# Mutations at the interface between a helical minibinder and DivK

The binder covered a surface of DivK, a bacterial cell cycle response regulator, made up of a helix with exposed hydrophobic side chains, a neighboring proline-containing loop and the start of another helix. Acidic residues bordered this largely nonpolar patch.

Target sequence: MKKILVAEDDELNRMVIKEMLALIVPNVNIEIVDNGLEAYLKLKENSYDLILTDIDMPKLDGRELLKKVKGELHLNIPIICVTAFAVTGDKERLLLEGFDDYLSKPIDMNKLGEVIRKFLGENID

Starting sequence of the 75-residue binder: DDDDDDDDGGKESKRARIRRLRRDIKYLRYQLQQTGRNYKNEKDRKQRRIAGKLIRRLKRLIPKFIRELISVIRQ

This is the structural model for those sequences.
């Protein structure tokens, strides 16, 4: 069974993405944490197939989480940045930093589905 | 009833709570609007049905947040 870790510090954003994921990928295990430190601790103890992380989070931000995933834990898990809509250039910089893809806030359900299928495959059960 | 006062010192003031609820309602309305556009434009039946389900969820959430906002203002 595929497993997605979501790190999002805003309660409403957690609620909305949870509903979207339950509708898009009902057979995927979804684990949601509210800060980067909890995400890091979960990654040390559990296996995941995809990470969705906000950048601005308390305790450990998304860039710090990226460094721990790739540099400390040496995990080859796609890590997707969820970011506020930004001007041209910001998205390319996030990819250069090492994120595997990005999603703009507010999250579009169709784009979320596209990203998930890109990294987890078309037939996710 | 004073149940919501137990956490004021730990997390949010009343004024901050009002600001967050107003922001949340605005976000939910924007998300509903975007999902509505996705629904109208979606050619795939499965994806359109999924968008429709999300629309219904958002339509149930917005009144709940409005009622909470009104309740907090009246405290």
């Amino acid at each position: 069974m595929k497993k997605i870790l979501v790190a999002e510090d805003d309660e409403l954003n957690r609620m909305v993405i949870k509903e979207m994921l339950a509708l898009i990928v009902p057979n995927v295990n979804i684990e949601i944490v509210d800060n980067g430190l909890e995400a890091y601790l979960k990654l040390k103890e559990n296996s995941y197939d995809l990470i969705l992380t906000d950048i601005d989070m308390p305790k450990l931000d998304g860039r710090e989480l990226l460094k721990k995933v790739k540099g400390e834990l040496h995990l080859n898990i796609p890590i997707i940045c969820v970011t506020a809509f930004a001007v041209t250039g910001d998205k390319e910089r996030l990819l250069l930093e090492g994120f595997d893809d990005y999603l703009s806030k507010p999250i579009d359900m169709n784009k979320l589905g596209e990203v998930i299928r890109k990294f987890l495959g078309e037939n996710i059960d | 009833d004073d149940d919501d006062d137990d956490d004021d010192g730990g997390k949010e003031s009343k004024r901050a709570r009002i600001r967050r609820l107003r922001r949340d309602i605005k976000y939910l309305r924007y998300q509903l609007q975007q999902t509505g556009r996705n629904y109208k434009n979606e050619k795939d039946r499965k994806q359109r049905r999924i968008a429709g389900k999300l629309i219904r969820r958002l339509k149930r959430l917005i009144p709940k947040f409005i009622r909470e906002l009104i309740s907090v203002i009246r405290q």

All structures and binding outcomes were predicted by computer, and none was measured.

In the starting model, the binder's first helix laid Tyr27 and Leu28 against target Leu12 and reached the target loop through Tyr30, Gln31 and Asn38. The second helix covered target Met20, Leu23 and Met109 and returned to Leu12 through Phe65. Each mutant was made from, and compared with, the best design at that point, called the parent sequence.

## The target helix and the binder side chains around it

Relative to the parent sequence, F65L was predicted to bind worse. Binder Phe65, on the second helix, had rested against target Leu12, and with leucine there the binder could not be placed reliably on the target. The smaller side chain may have covered Leu12 less well. The mutation was dropped.

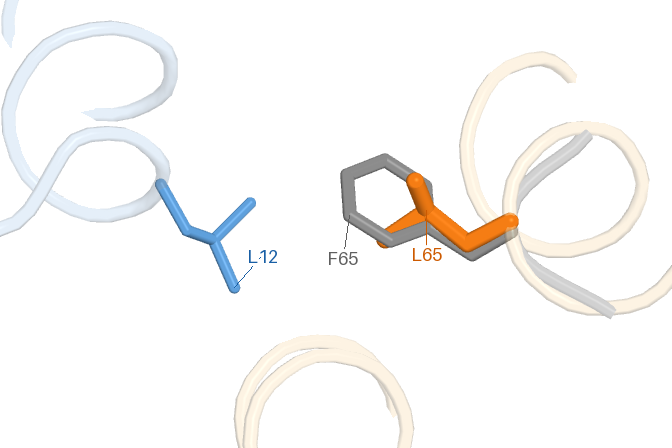
F65L, overlaid on the earlier design's pose near target Leu12, with the old side chain in gray, the new one in orange and target residues in blue. Throughout, dashed lines are the polar contacts of just the one model drawn; the text goes by what most predictions agree on, which may be fewer bonds.

For the binder carrying L28I and Q47I, the modelled association was disfavored relative to the parent sequence. Binder Leu28 had contacted target Leu12, whereas Gln47, on the second helix, only grazed target Asn110 and Arg117. The mutant gave no dependable model of the complex. Isoleucine branches close to the backbone and may have fitted poorly, but the two mutations were not separated, and neither was kept.

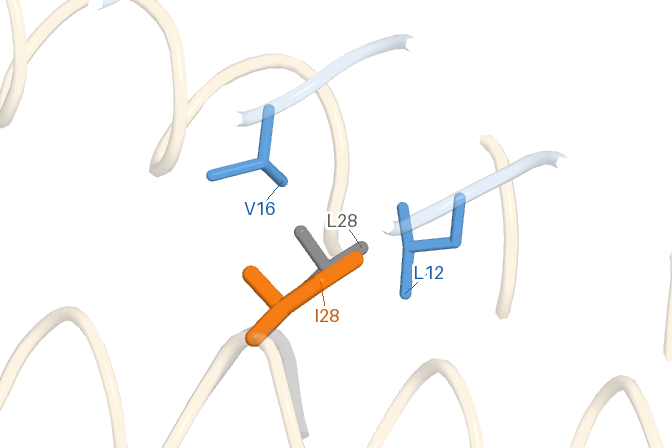
L28I with target Leu12 and Val16.

The L61K mutant's predicted affinity stayed about level with that of the parent sequence. Binder Leu61 had only brushed target Met15, while lysine lay against it and formed a salt bridge with target Glu19. Among other shifts, binder Arg57 lost its own salt bridge to Glu19, so gains and losses may have cancelled. Leucine was retained.

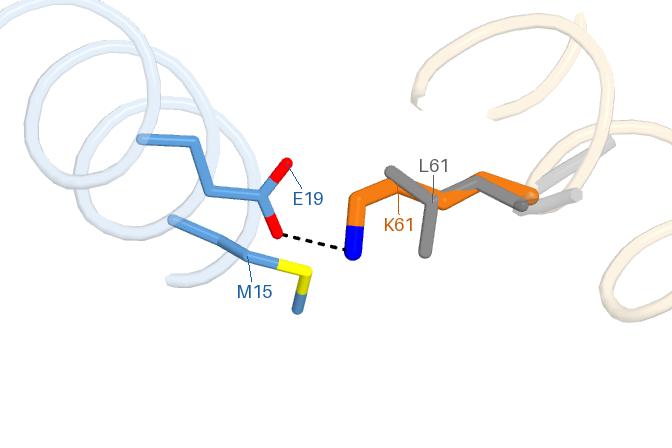
L61K with target Met15 and Glu19.

With Y27F and A51M together, the computed affinity appeared lower than that of the parent sequence. Binder Tyr27 had touched target Leu12 and Pro106 and hydrogen-bonded to Asn13, and binder Ala51 lay at the edge of target Met109. The mutant's placement was uncertain. Phenylalanine lacks tyrosine's hydrogen-bonding hydroxyl, and methionine needs much more room than alanine, so either could have been responsible. Both were discarded.

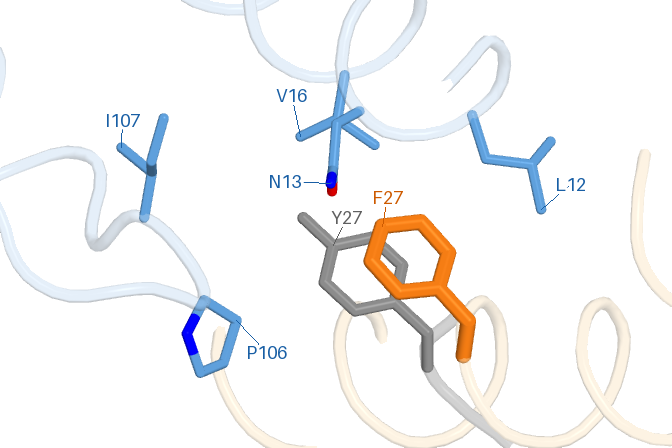
Y27F with target Leu12, Asn13, Val16, Pro106 and Ile107.

## The target loop around Pro106

The mutant combining D5V and Q34M was predicted to bind better than the parent sequence. Binder position 5, in a loop, made no lasting target contact with either side chain. On the first helix, Gln34 had scarcely reached target Asp108, whereas Met34 settled against both Pro106 and Asp108. Binder Leu61 also closed onto target Met15. A flexible, nonpolar side chain suits a proline ring, making Q34M the likelier contributor, although it was not tested alone. Both mutations were carried forward.

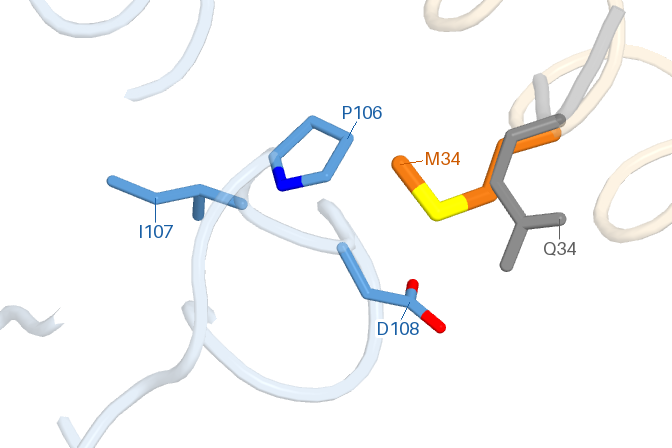
Q34M with target Pro106, Ile107 and Asp108.

For the binder carrying D24M and Q31H, the predicted association was strongly disfavored relative to the new parent sequence. Binder Asp24 had lain against target Leu12, while Gln31 contacted target Val16 and Met20 and hydrogen-bonded to the backbone of Ile107. No trustworthy arrangement emerged for the mutant. A backbone partner imposes strict geometry, which the shorter, stiffer histidine may not have met, though D24M could also have contributed. Neither was kept.

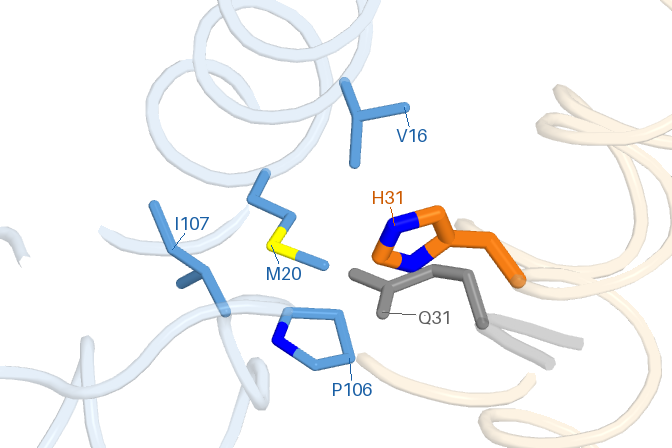
Q31H with target Val16, Met20, Pro106 and Ile107.

## Along the binder's second helix

The L61M mutant's predicted affinity rose above that of the parent sequence. Binder residue 61 contacted target Met15 both before and after, so the contacts alone did not explain the gain. Unbranched methionine may have adapted more closely to the same surface. L61M joined the parent sequence.

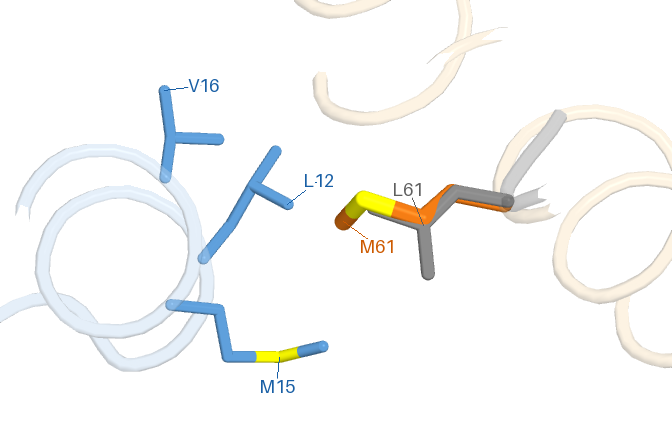
L61M with target Leu12, Met15 and Val16.

The computed affinity of the F65E mutant appeared lower than that of the parent sequence. Binder Phe65 had covered part of target Leu12, while glutamate found no stable partner. A carboxylate is a poor match for an exposed leucine, which plausibly accounted for the loss. Phenylalanine stayed.

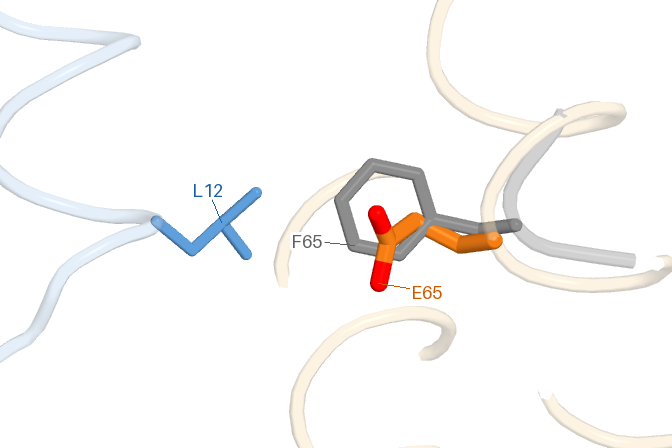
F65E with target Leu12.

Relative to the parent sequence, A51F with F65I was expected to bind worse. Binder Phe51 reached target Met109 and Asn110, going well beyond alanine's marginal contact. However, Ile65 kept only a glancing contact with target Leu12, and binder Asn38 no longer rested on target Asn110. The added surface apparently did not offset these losses, and both mutations were dropped.

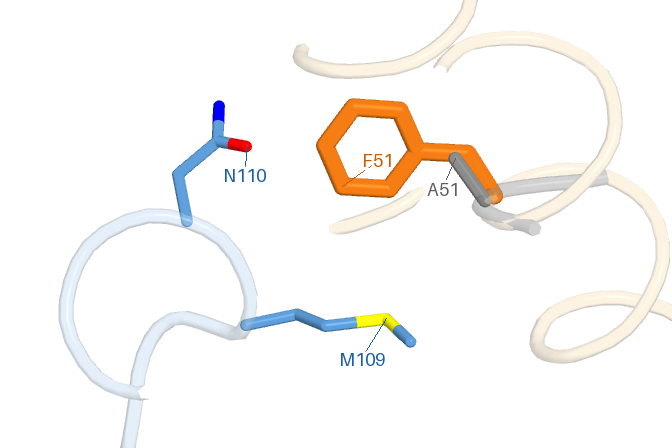
A51F with target Met109 and Asn110.

For the binder carrying I50L and F65H, the modelled association was less favorable than for the parent sequence. Binder Ile50 had spanned target Leu23 and Met109, but leucine reached only Leu23. His65, smaller and more polar than phenylalanine, hardly met target Leu12. Either loss of nonpolar contact could have mattered, and the parent sequence was unchanged.

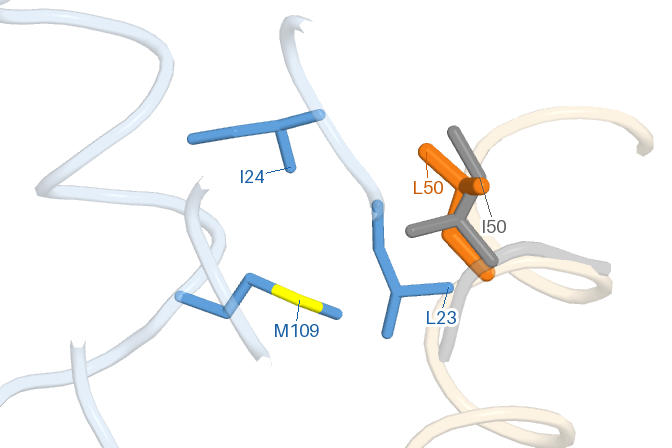
I50L with target Leu23, Ile24 and Met109.

With I50N and F65V, the predicted affinity remained roughly level with that of the parent sequence. Binder Asn50 kept target Leu23 but lost Met109, and Val65 had no consistent contact. Target Asn110 lost its packing with binder Asn38 and gained a hydrogen bond from binder Glu42. That bond may have compensated, but the contacts did not clearly explain why losing Phe65 was tolerated here. The mutant was not adopted.

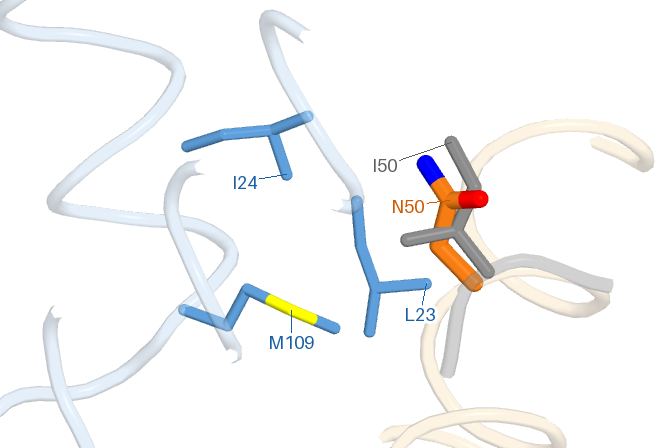
I50N with target Leu23, Ile24 and Met109.

## The patches around target Leu12 and Leu23

The computed affinity of the mutant with L28E and Y30L appeared far lower than that of the parent sequence. On the binder's first helix, Leu28 had met target Leu12 and Tyr30 had lain against target Pro106. The mutant could not be positioned with any certainty. A charge beside the leucine and the removal of an aromatic ring from the proline were both plausible causes. Neither mutation was retained.

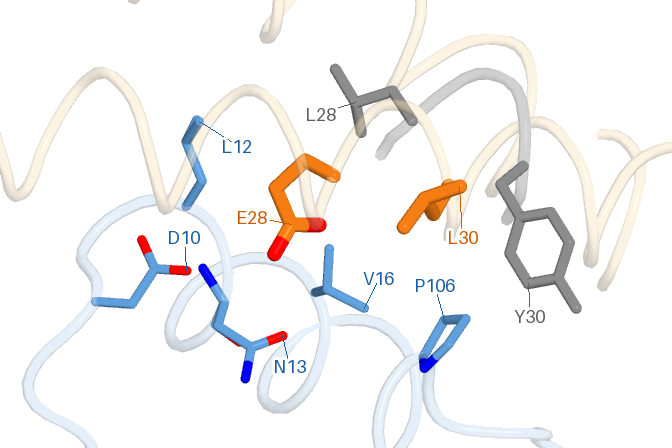
L28E and Y30L with target Asp10, Leu12, Asn13, Val16 and Pro106.

Compared with the parent sequence, Y27V with I50Y was predicted to bind worse. Binder Val27 still touched target Leu12 but gave up Pro106 and the hydrogen bond to Asn13. Tyr50 added target Ile24 to the existing Leu23 and Met109 contacts, while binder Asn38 lost its packing against target Asn110. The short, nonpolar valine may have cost more than the tyrosine supplied. Both were set aside.

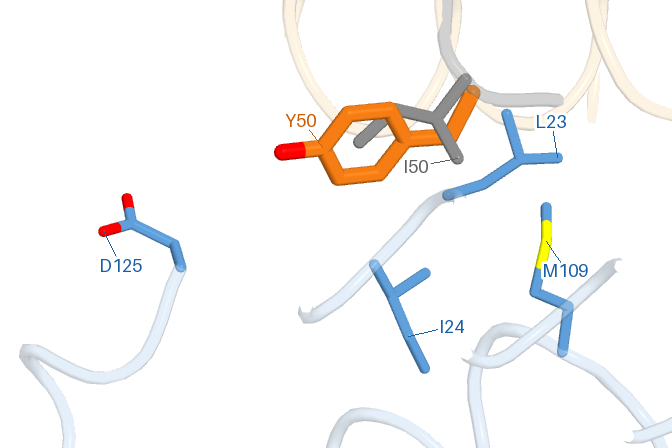
I50Y with target Leu23, Ile24, Met109 and Asp125.

For the binder carrying Y27R and L54F, the predicted association was favored over that of the parent sequence. Binder Arg27 lost target Pro106 but kept the Leu12 contact and the Asn13 hydrogen bond, and it added a salt bridge to Asp10. Phe54 preserved leucine's contacts with target Met20, Leu23 and Met109 and extended to Glu19. Arginine's long stem and charged tip seemed suited to the acidic border, and the larger ring to the hydrophobic center. Their contributions were not isolated, and both were carried forward.

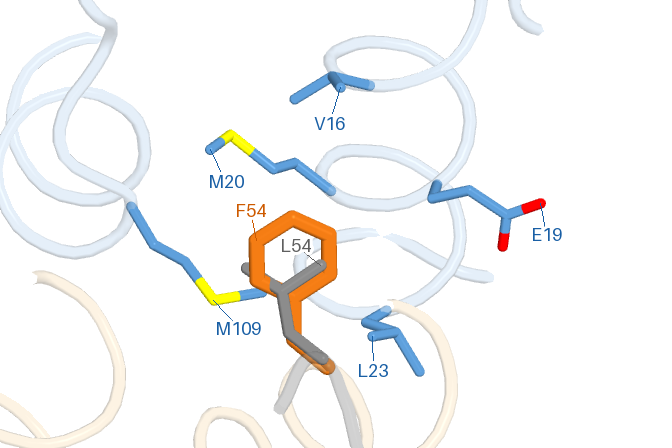
L54F with target Val16, Glu19, Met20, Leu23 and Met109.

## The polar rim

With D8G and K46R, the computed affinity appeared about the same as that of the updated parent sequence. Binder position 8, in a loop, had no persistent target contact before or after. On the second helix, Arg46 kept the salt bridge that lysine had made with target Asp125, though not the accompanying packing. Conserving the charge may have been sufficient. Neither mutation was adopted.

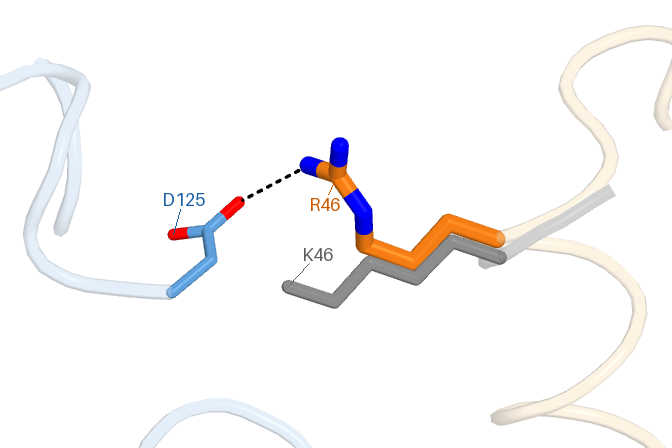
K46R with target Asp125.

I50L with A51D was predicted to bind about as well as the parent sequence. Binder Leu50 again held target Leu23 and lost Met109, while Asp51 only skimmed Met109 and Asn110. Binder Gln47 now lay against target Asn110 and hydrogen-bonded to it, possibly making up the difference. This hinted that F65H had been the costlier partner in the earlier pairing with I50L. The parent sequence was kept.

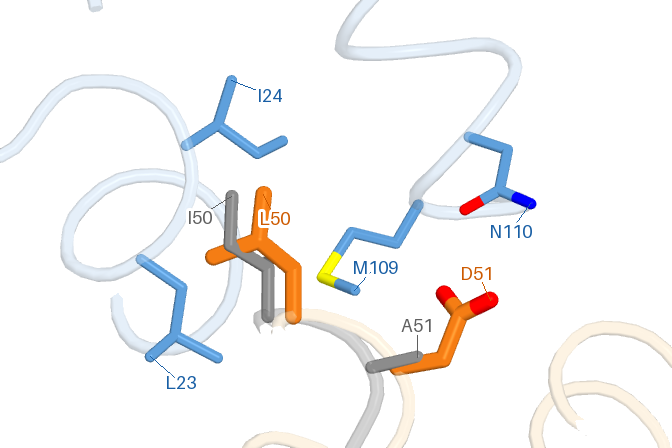
I50L and A51D with target Leu23, Ile24, Met109 and Asn110.

For the binder carrying R27Q, the modelled association was on par with that of the parent sequence. Glutamine lost the salt bridge to target Asp10 but maintained the Leu12 contact and the Asn13 hydrogen bond. Binder Asp24 also came close to the like-charged Asp10, and binder Arg57 left target Leu23. The salt bridge thus seemed dispensable. The hydrogen bond may have mattered more, since tyrosine, arginine and glutamine all made it, whereas phenylalanine and valine side chains cannot. Arg27 remained.

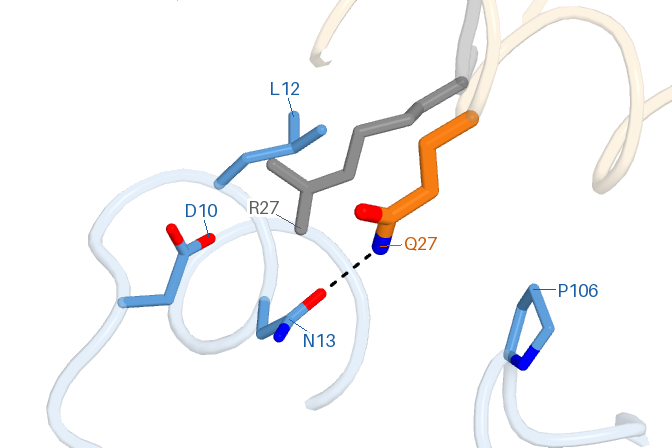
R27Q with target Asp10, Leu12, Asn13 and Pro106.

## The middle of the target helix

The M61F mutant's predicted affinity stayed about level with that of the parent sequence. Binder Phe61 contacted target Met15, as methionine had, and also reached Glu19. A nonpolar ring probably gained little from lying beside that charged residue. Met61 was retained.

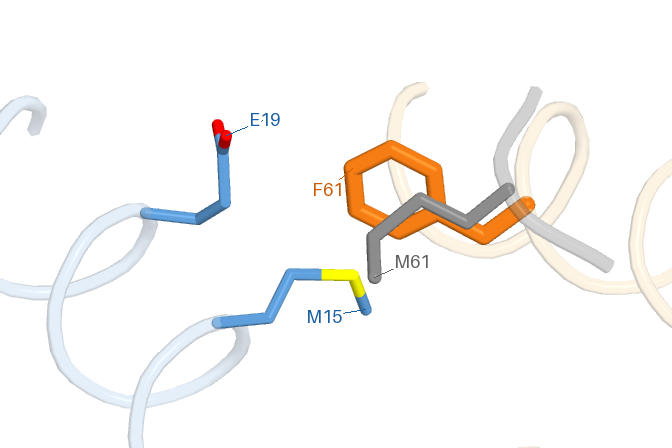
M61F with target Met15 and Glu19.

With Q31E and F54L, the computed affinity appeared far lower than that of the parent sequence. Binder Glu31 still touched target Val16 but lost the hydrogen bond to the Ile107 backbone, and Leu54 kept target Met20, Leu23 and Met109 while losing Glu19. Glutamate matches glutamine in shape, but it cannot donate a hydrogen bond and its charge is costly to bury. Because leucine had served at position 54 in earlier parent sequences, Q31E was the more likely cause, although it was not tested separately. Both were rejected.

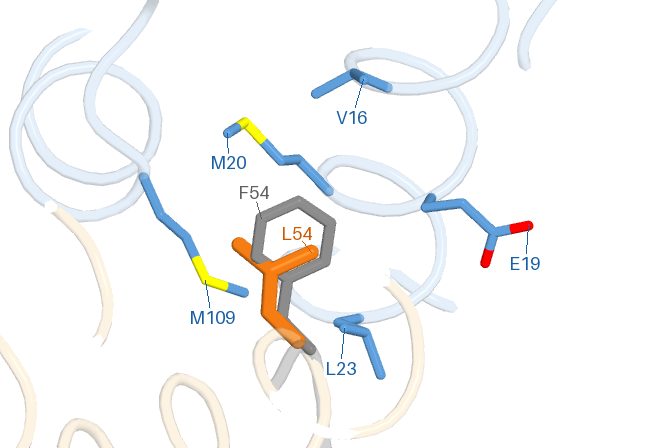
F54L with target Val16, Glu19, Met20, Leu23 and Met109.

## The interface as a whole

The best design was the mutant that introduced Y27R and L54F on top of D5V, Q34M and L61M. It was predicted to bind far better than the starting design, and its interface was modelled with confidence.

Final sequence: DDDDVDDDGGKESKRARIRRLRRDIKRLRYQLQMTGRNYKNEKDRKQRRIAGKFIRRLKRMIPKFIRELISVIRQ

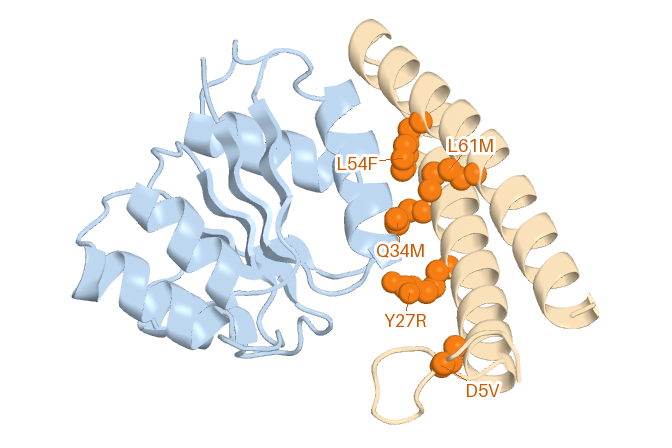
The whole final complex, with the target in pale blue, the binder in pale orange and side chains that differ from the start as orange spheres.

On the binder's first helix, the predictions favored Gln31 for its hydrogen bond to the target Ile107 backbone, and a long side chain at position 27 able both to cover target Leu12 and to hydrogen-bond to Asn13. They also favored designs with Leu28 beside target Leu12, and with Tyr30 and Met34 around target Pro106. Most of these preferences were inferred from paired mutations.

On the second helix, the predictions favored a large hydrophobic residue at position 54 over target Met20, Leu23 and Met109, methionine or phenylalanine at 61 against target Met15, and generally phenylalanine at 65 against target Leu12. Position 46 accepted either lysine or arginine opposite target Asp125, and position 50 tolerated some variation. The changes to avoid, as modelled, were replacing Gln31, removing hydrogen-bonding capacity at position 27, and placing acidic side chains at 28 or 65, where the target presents a nonpolar surface.